# Tuning a nanobody against a Deinococcus N-acetyltransferase

The target is a RimJ/RimL family protein N-acetyltransferase from Deinococcus.

Target sequence: MRPAGGWDPNPPLQTARLRLEPQRAGHAGAMQAVLADPRVHAFLPSSPPDVEALRERFARLESRRSPDGREGWLNWVVFPRLDGPALGTVQATVRPVAAEADLAYVFAPHAWGQGYGTEAVGALLSFLAGRWGVREAVAQVDTRNHASIRLLTRLGFRQTGFTPHADTFRGEGSDEFTFRLLLAAPRADGQAFR

Starting nanobody, numbered sequentially: QVQLVESGGGLVQAGGSLRLSCAASGSTFSSANMGWYRQAPGKQRELVAAINSEGITYYADSVKGRFTISRDNAKNTVYLQMNSLKPGDTAVYYCNLRSRDYYWVLSYWGQGTQVTVSS

Modelled complex:
Amino acid sequence: MRPAGGWDPNPPLQTARLRLEPQRAGHAGAMQAVLADPRVHAFLPSSPPDVEALRERFARLESRRSPDGREGWLNWVVFPRLDGPALGTVQATVRPVAAEADLAYVFAPHAWGQGYGTEAVGALLSFLAGRWGVREAVAQVDTRNHASIRLLTRLGFRQTGFTPHADTFRGEGSDEFTFRLLLAAPRADGQAFR
Amino acid sequence: QVQLVESGGGLVQAGGSLRLSCAASGSTFSSANMGWYRQAPGKQRELVAAINSEGITYYADSVKGRFTISRDNAKNTVYLQMNSLKPGDTAVYYCNLRSRDYYWVLSYWGQGTQVTVSS
């Protein structure tokens, strides 16, 4: 199901301190710089892709859709509202029929500890609930990724599942928690949803 | 792009056996992590069994010893052999494929196959 009204499925978003730019091929350099720090890969597989591989991938993702058209594949690069390098990326895979979205995000070390992740993912959640009609957000997190767990808890997610050995990278199994957040529909009187 | 088709569900008496199959299309099967989930009416979808790309398996406590997950990479197929079935195993069973590329994790689901265990 596509969004109603002919609107942009992956528009620019803004917060008090951030601008979230729709990810495009031209962001490859900025994201390669984010991914170059080994600390970013603590819970990701292998070496980061080179800039050409990122550019090619980002170009393919500009369709904002899965190849069968059933899912929204939405991606933003996060920047400070003022000048500055990219802080990270936020992503949603939207299944409109189920009113559900899987979330992912990666932030550079220079962005850590400043609440940017919570702020960016919060804006994404509001956009998904309002414009895509998402009623449940899902995130899967390596059980050792305490920073991500704190971010999700701060946003009101609850742990609802556990998948041992959900992935393998760096020669080790990755156990994952599943976190879920119910998103309320906007009220007719304009009050914020819960 | 990945599509998943489950088969092998049906009606079976308690104590019986069924074998579920999930055929995947796409070039990423051999590097993917596969799982079987189930959902009974009014309940959340729960993990039943998983097998990663290295063949390491996991089973929920409720099925351990009765269910066996396996994969055949040449056929792009994952199986769930379900023995000693109980009425509490009644659910829609979903196949799941997880594919990682860089920092993207894509999760694909089949449409599900019904398993009904009568007493």

All structures here are computed, and each outcome comes from comparing predicted interfaces, with nothing measured at the bench.

## Design 1: position 100

With phenylalanine in place of Arg100 in CDR3, predicted affinity decreases. The arginine rests against the target's Pro45 and forms a salt bridge with its Asp167. Phenylalanine offers that acid neither charge nor a hydrogen bond, which may matter, though the mutant's pose is too uncertain to tell.

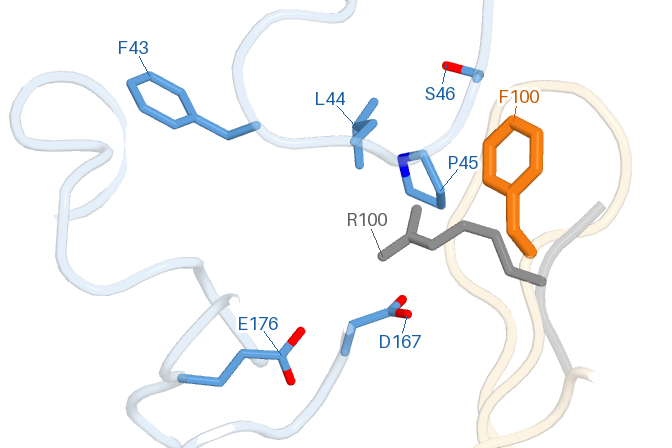
Phenylalanine in place of Arg100 near target Pro45, Asp167 and Glu176, with the old side chain gray, the new one orange and target residues blue. Only one of the repeated predictions is pictured each time, with dashes for its possible hydrogen bonds; a bond that most other predictions lack is treated as absent in the text.

## Design 2: position 58

Alanine in place of Tyr58 in CDR2 gives a better predicted binder, which becomes the current lead. Both side chains touch the target's Pro164. Elsewhere, binder Asn33 replaces Arg100 in packing against target Asp167, and binder Trp104 reaches target Asn75, so the gain may come from a subtle resettling.

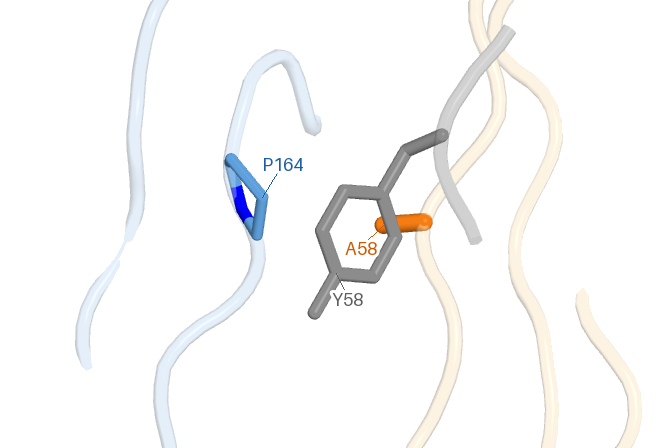
Alanine in place of Tyr58, beside target Pro164.

## Design 3: positions 107 and 108

Histidine in place of Ser107, with isoleucine in place of Tyr108, is expected to reduce affinity. Both original CDR3 residues only graze the target. The histidine leans on target Gln140, but binder Arg98 loses its hydrogen bond to that residue, and binder Tyr102 loses its own to target His41. Either mutation could be responsible.

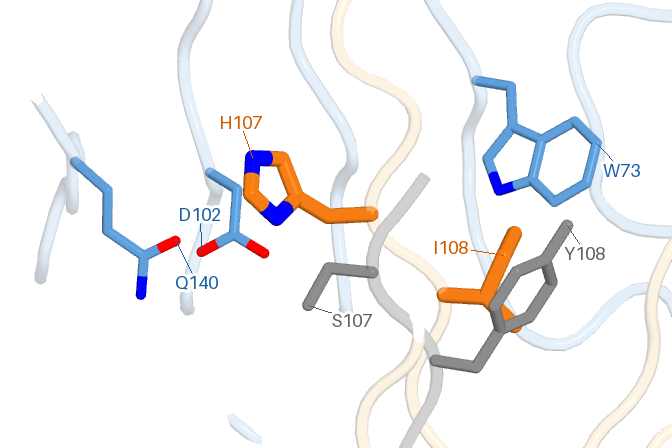
Histidine in place of Ser107 and isoleucine in place of Tyr108, with target Trp73, Asp102 and Gln140.

## Design 4: position 107

Glutamine in place of Ser107 leaves predicted affinity about the same. The longer side chain hydrogen-bonds to target Gln140, while binder Asn33 stops packing against target Asp167. The changes may offset each other, and the current lead keeps its serine.

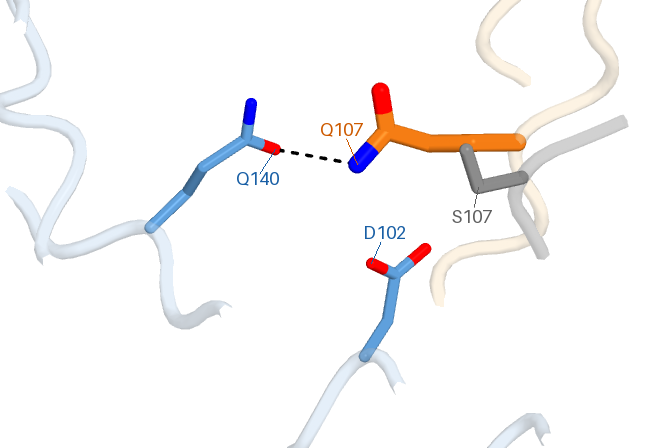
Glutamine in place of Ser107, near target Asp102 and Gln140.

## Design 5: position 33

Serine in place of Asn33 in CDR1 makes a poorer predicted binder. It keeps the hydrogen bond to the backbone of target Ala166 but loses contact with Asp167, while binder Trp104 gains a hydrogen bond to target Asn75. Asparagine's longer amide may simply fit this loop better.

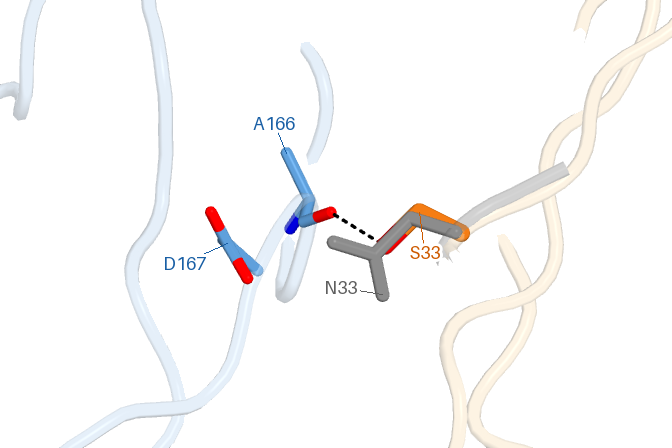
Serine in place of Asn33, beside target Ala166 and Asp167.

## Design 6: position 98

Predicted affinity decreases sharply with threonine in place of Arg98. This CDR3 arginine forms a salt bridge with target Glu176 and a hydrogen bond with Gln140. Short, neutral threonine probably cannot replace either, and no reliable pose emerges.

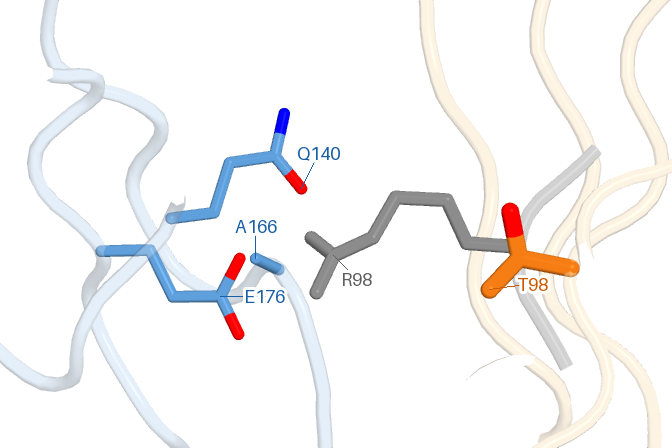
Threonine in place of Arg98, with target Gln140, Ala166 and Glu176.

## Design 7: positions 102 and 108

Leucine in place of Tyr102, together with valine in place of Tyr108, is expected to reduce affinity. Tyr102 lies against target Leu35 and the Ser46 to Pro49 stretch and hydrogen-bonds to His41, whereas Tyr108 only brushes Trp73. Losing the better-connected ring is the likelier cause, but the mutations are paired and the pose is uncertain.

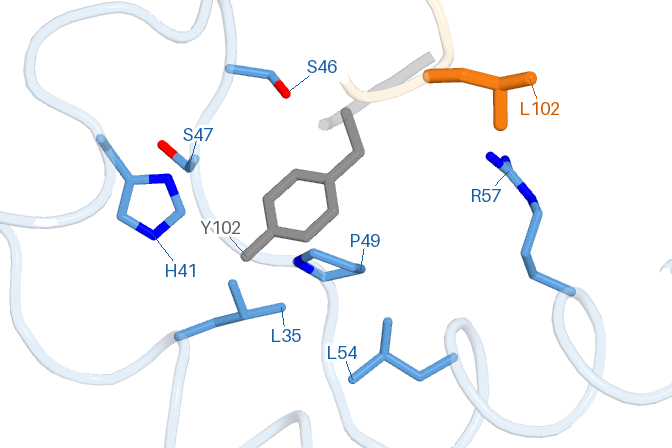
Leucine in place of Tyr102, overlaid on the earlier pose, near target Leu35, His41 and Pro49.

## Design 8: positions 100 and 103

With tyrosine in place of Arg100 and isoleucine in place of Tyr103, predicted affinity increases, and both carry forward. Tyr100 gives up salt bridges to target Asp167 and Glu176 but packs against Pro45 and Phe169. Ile103 keeps the hydrophobic contacts with target Leu35, Leu44 and Val106, dropping Met31 and Thr89.

Position 100 can evidently do without a charge here. Since phenylalanine alone fared worse, the difference may lie in tyrosine's hydroxyl, in the accompanying isoleucine, or in the alanine now at 58.

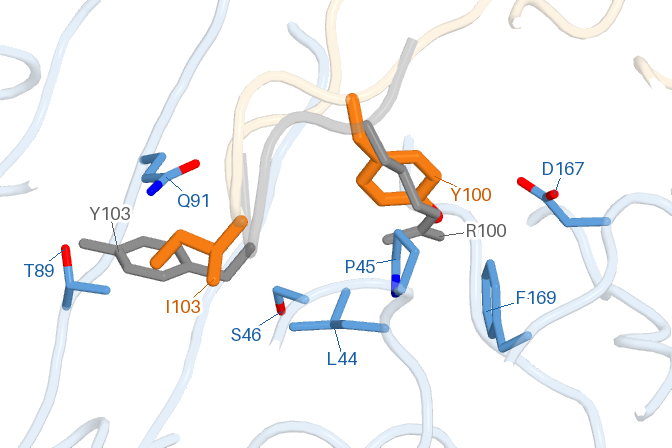
Tyrosine in place of Arg100 and isoleucine in place of Tyr103, with target Leu44, Pro45, Asp167 and Phe169.

## Design 9: positions 101 and 108

Glutamate in place of Asp101 and isoleucine in place of Tyr108 yield a poorer predicted binder. In CDR3, Asp101 pairs with Arg57 and Arg60 on a target helix, while the longer glutamate holds only Arg57. Ile108 also loses the faint touch on target Trp73, so the blame cannot be assigned.

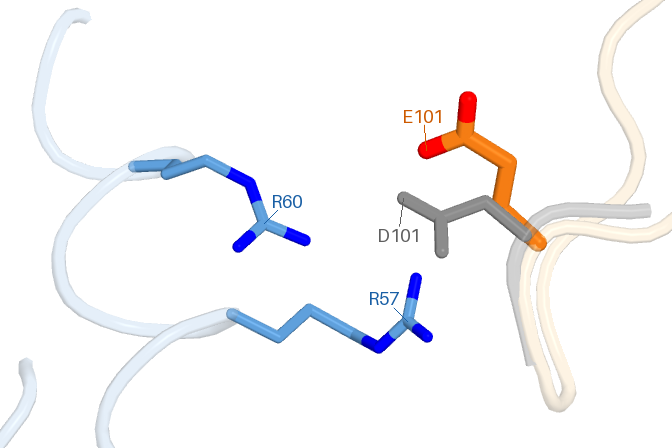
Glutamate in place of Asp101, facing target Arg57 and Arg60.

## Design 10: position 58

Tryptophan in place of Ala58 is expected to reduce affinity greatly. The ring packs on target His165 instead of Pro164, and the nanobody shifts. Binder Asn33 and Asn52 lose their hydrogen bonds to the target's backbone, although Arg98 gains one. With these neighbours, the bulky ring seems hard to accommodate.

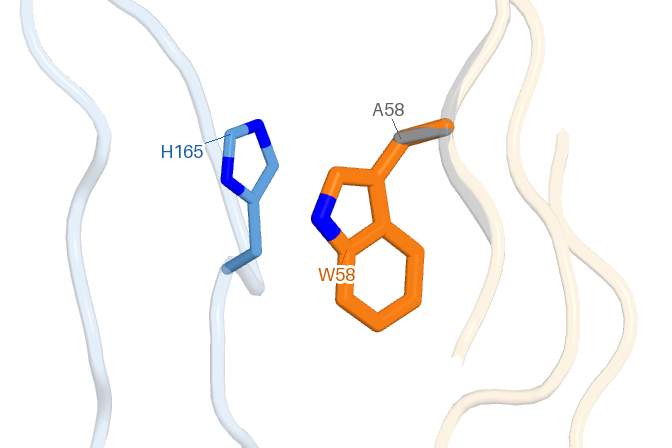
Tryptophan in place of Ala58 beside target His165, with the old binder overlaid on the new pose.

## Design 11: position 101

Proline in place of Asp101 makes a far poorer predicted binder, with no dependable pose. It removes the charge that pairs with target Arg57 and Arg60 and constrains the CDR3 backbone. Either could account for the drop.

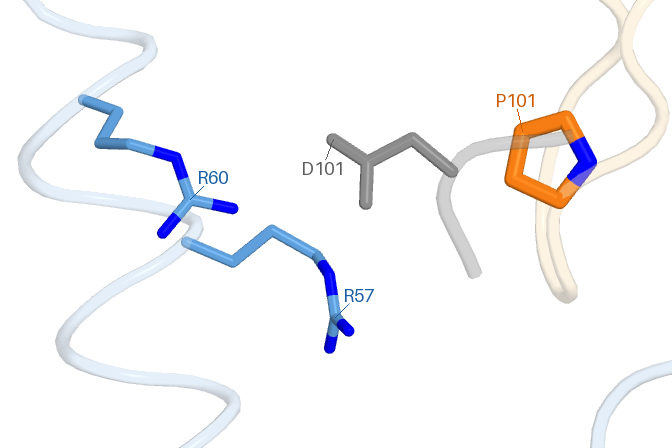
Proline in place of Asp101, overlaid on the earlier pose, near target Arg57 and Arg60.

## Design 12: positions 52, 102, 103 and 104

This design has tyrosine in place of Asn52, tryptophan in place of Tyr102, leucine in place of Ile103 and tyrosine in place of Trp104, and predicted affinity decreases steeply. In the current lead, Asn52 in CDR2 bonds to the backbone of target His165, while the CDR3 trio touches target residues including Leu35, Leu44 and Gln91. The mutant cannot be placed reliably, and no single culprit can be identified.

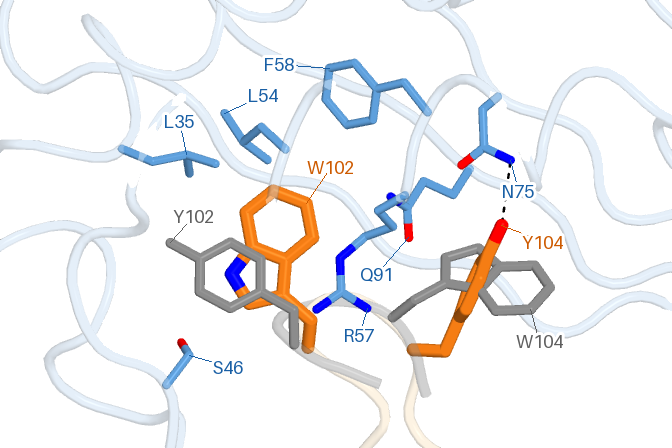
Tryptophan in place of Tyr102 and tyrosine in place of Trp104, with target Leu35, Arg57, Asn75 and Gln91.

## Design 13: position 103

Valine in place of Ile103 is expected to reduce affinity. One carbon shorter, it still touches target Leu35 and Leu44 but misses Val106, and binder Tyr100 loses target Phe169. This hydrophobic patch appears to reward a side chain long enough to span it.

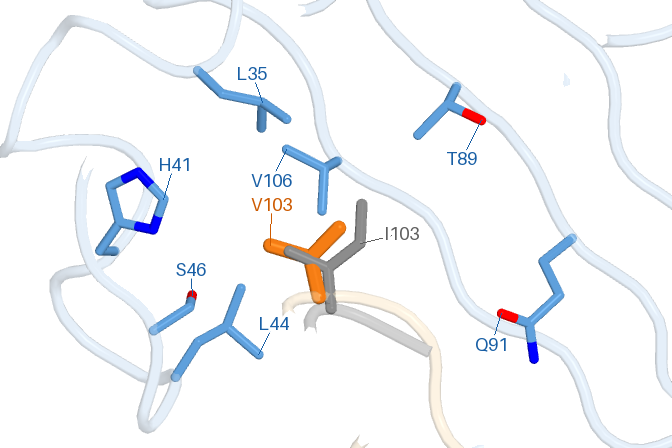
Valine in place of Ile103, among target Leu35, Leu44 and Val106.

## Design 14: position 105

Leucine in place of Val105 in CDR3 gives a better predicted binder and joins the current lead. Valine makes no consistent contact, and leucine only skims target Gln91 and Gln140. Such light contact does little to explain the gain.

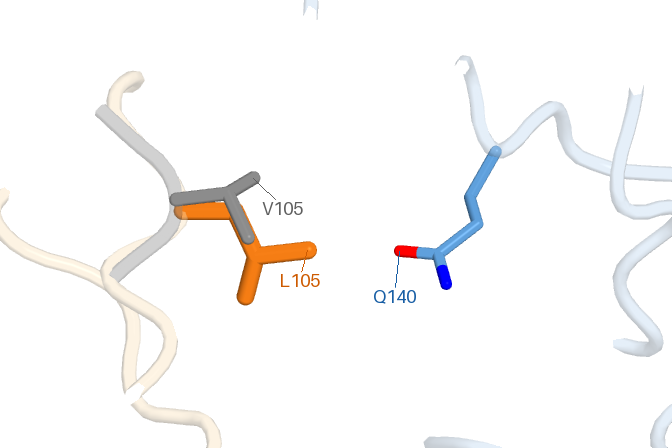
Leucine in place of Val105, near target Gln140.

## Design 15: position 33

In this updated background, serine in place of Asn33 decreases predicted affinity. Serine now keeps the hydrogen bonds to both target Asp167 and the Ala166 backbone, and binder Arg98 gains a salt bridge to Asp167. The contacts do not explain the loss, which suggests that losing Asp167 was not the whole story in design 5.

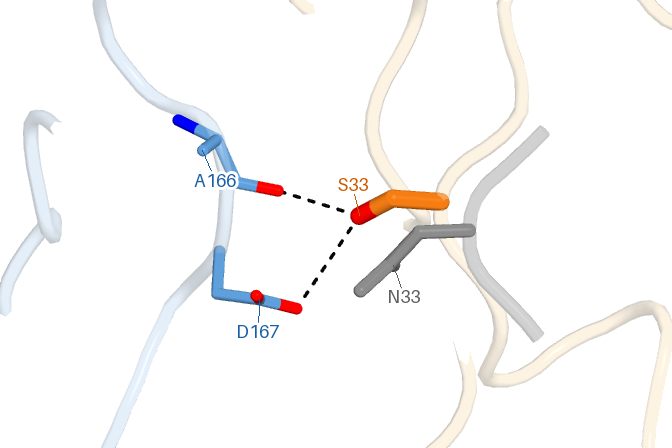
Serine in place of Asn33, with target Ala166 and Asp167.

## Design 16: positions 98 and 106

Glycine in place of Arg98, with phenylalanine in place of Leu106, produces a much poorer predicted binder. The salt bridge to target Glu176 disappears and the nanobody adopts a different pose. There Phe106 packs on target Ala104, whereas the leucine had no stable partner. Given design 6, losing the arginine is the likelier cause.

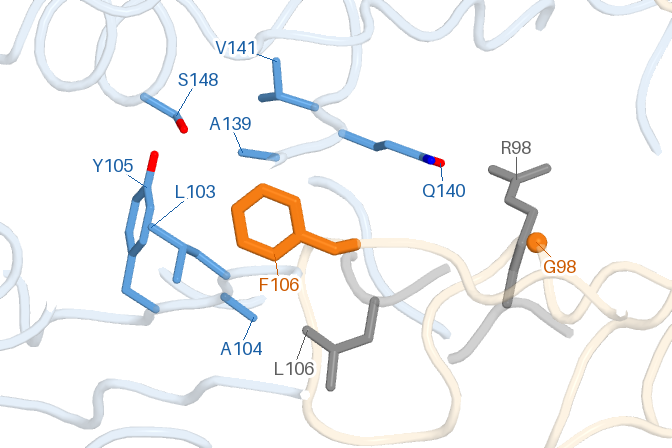
Glycine in place of Arg98 and phenylalanine in place of Leu106 near target Ala104 and Gln140, with the old binder overlaid on the new pose.

## Design 17: positions 52, 58, 104 and 107

With alanine in place of Asn52, tryptophan in place of Ala58, alanine in place of Trp104 and glutamine in place of Ser107, predicted affinity increases, and all four are kept.

The pose shifts. Ala52 packs on target Thr168, Trp58 covers both Pro164 and His165, and Gln107 hydrogen-bonds to Gln140. Ala104 surrenders the tryptophan's contacts with target Arg57, Phe58 and Asn75, while framework residues Tyr37 and Gln44 engage the target's Thr163 and Thr160 backbone, respectively.

Alone, Trp58 was strongly unfavorable and Gln107 neutral. The alanines may give the nanobody room to settle around the larger ring, but no design tests that separately.

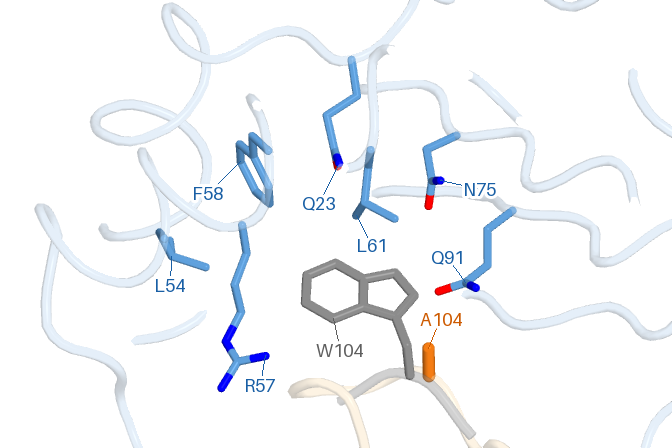
Alanine in place of Trp104, with target Arg57, Phe58, Asn75 and Gln91.

## What this target wants

Design 17 is the best overall, a far better predicted binder than the starting nanobody, with a confidently modelled interface.

Final sequence: QVQLVESGGGLVQAGGSLRLSCAASGSTFSSANMGWYRQAPGKQRELVAAIASEGITWYADSVKGRFTISRDNAKNTVYLQMNSLKPGDTAVYYCNLRSYDYIALLQYWGQGTQVTVSS

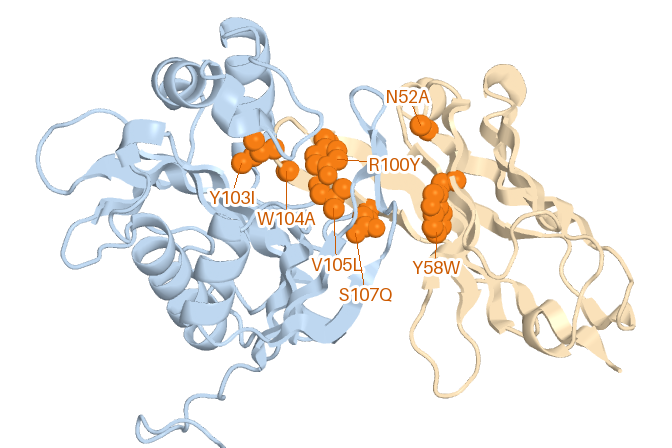
The final complex, with the target pale blue, the binder pale orange and side chains that differ from the start as orange spheres.

The predictions favor a CDR3 with charged anchors: arginine at 98 for the target's Asp167 and Glu176, and aspartate at 101 for its Arg57. Around these they favor tyrosine at 100 against target Pro45 and Asp167, tyrosine at 102 against Pro49 and Arg57, and isoleucine at 103 reaching Leu44 and Val106. Leucine is preferred to valine at 105, for unclear reasons.

Along the target's 160 to 168 stretch, they favor asparagine at binder position 33 for hydrogen bonding, supported by framework Tyr37, Gln44 and Leu47. Position 58 prefers alanine, unless tryptophan arrives with Ala52, Ala104 and Gln107.

They argue against removing Arg98, shortening Asn33 or Ile103, and introducing proline at 101 or phenylalanine alone at 100. Every design that replaces Tyr102 or Tyr108 also fares worse, though neither is ever changed by itself.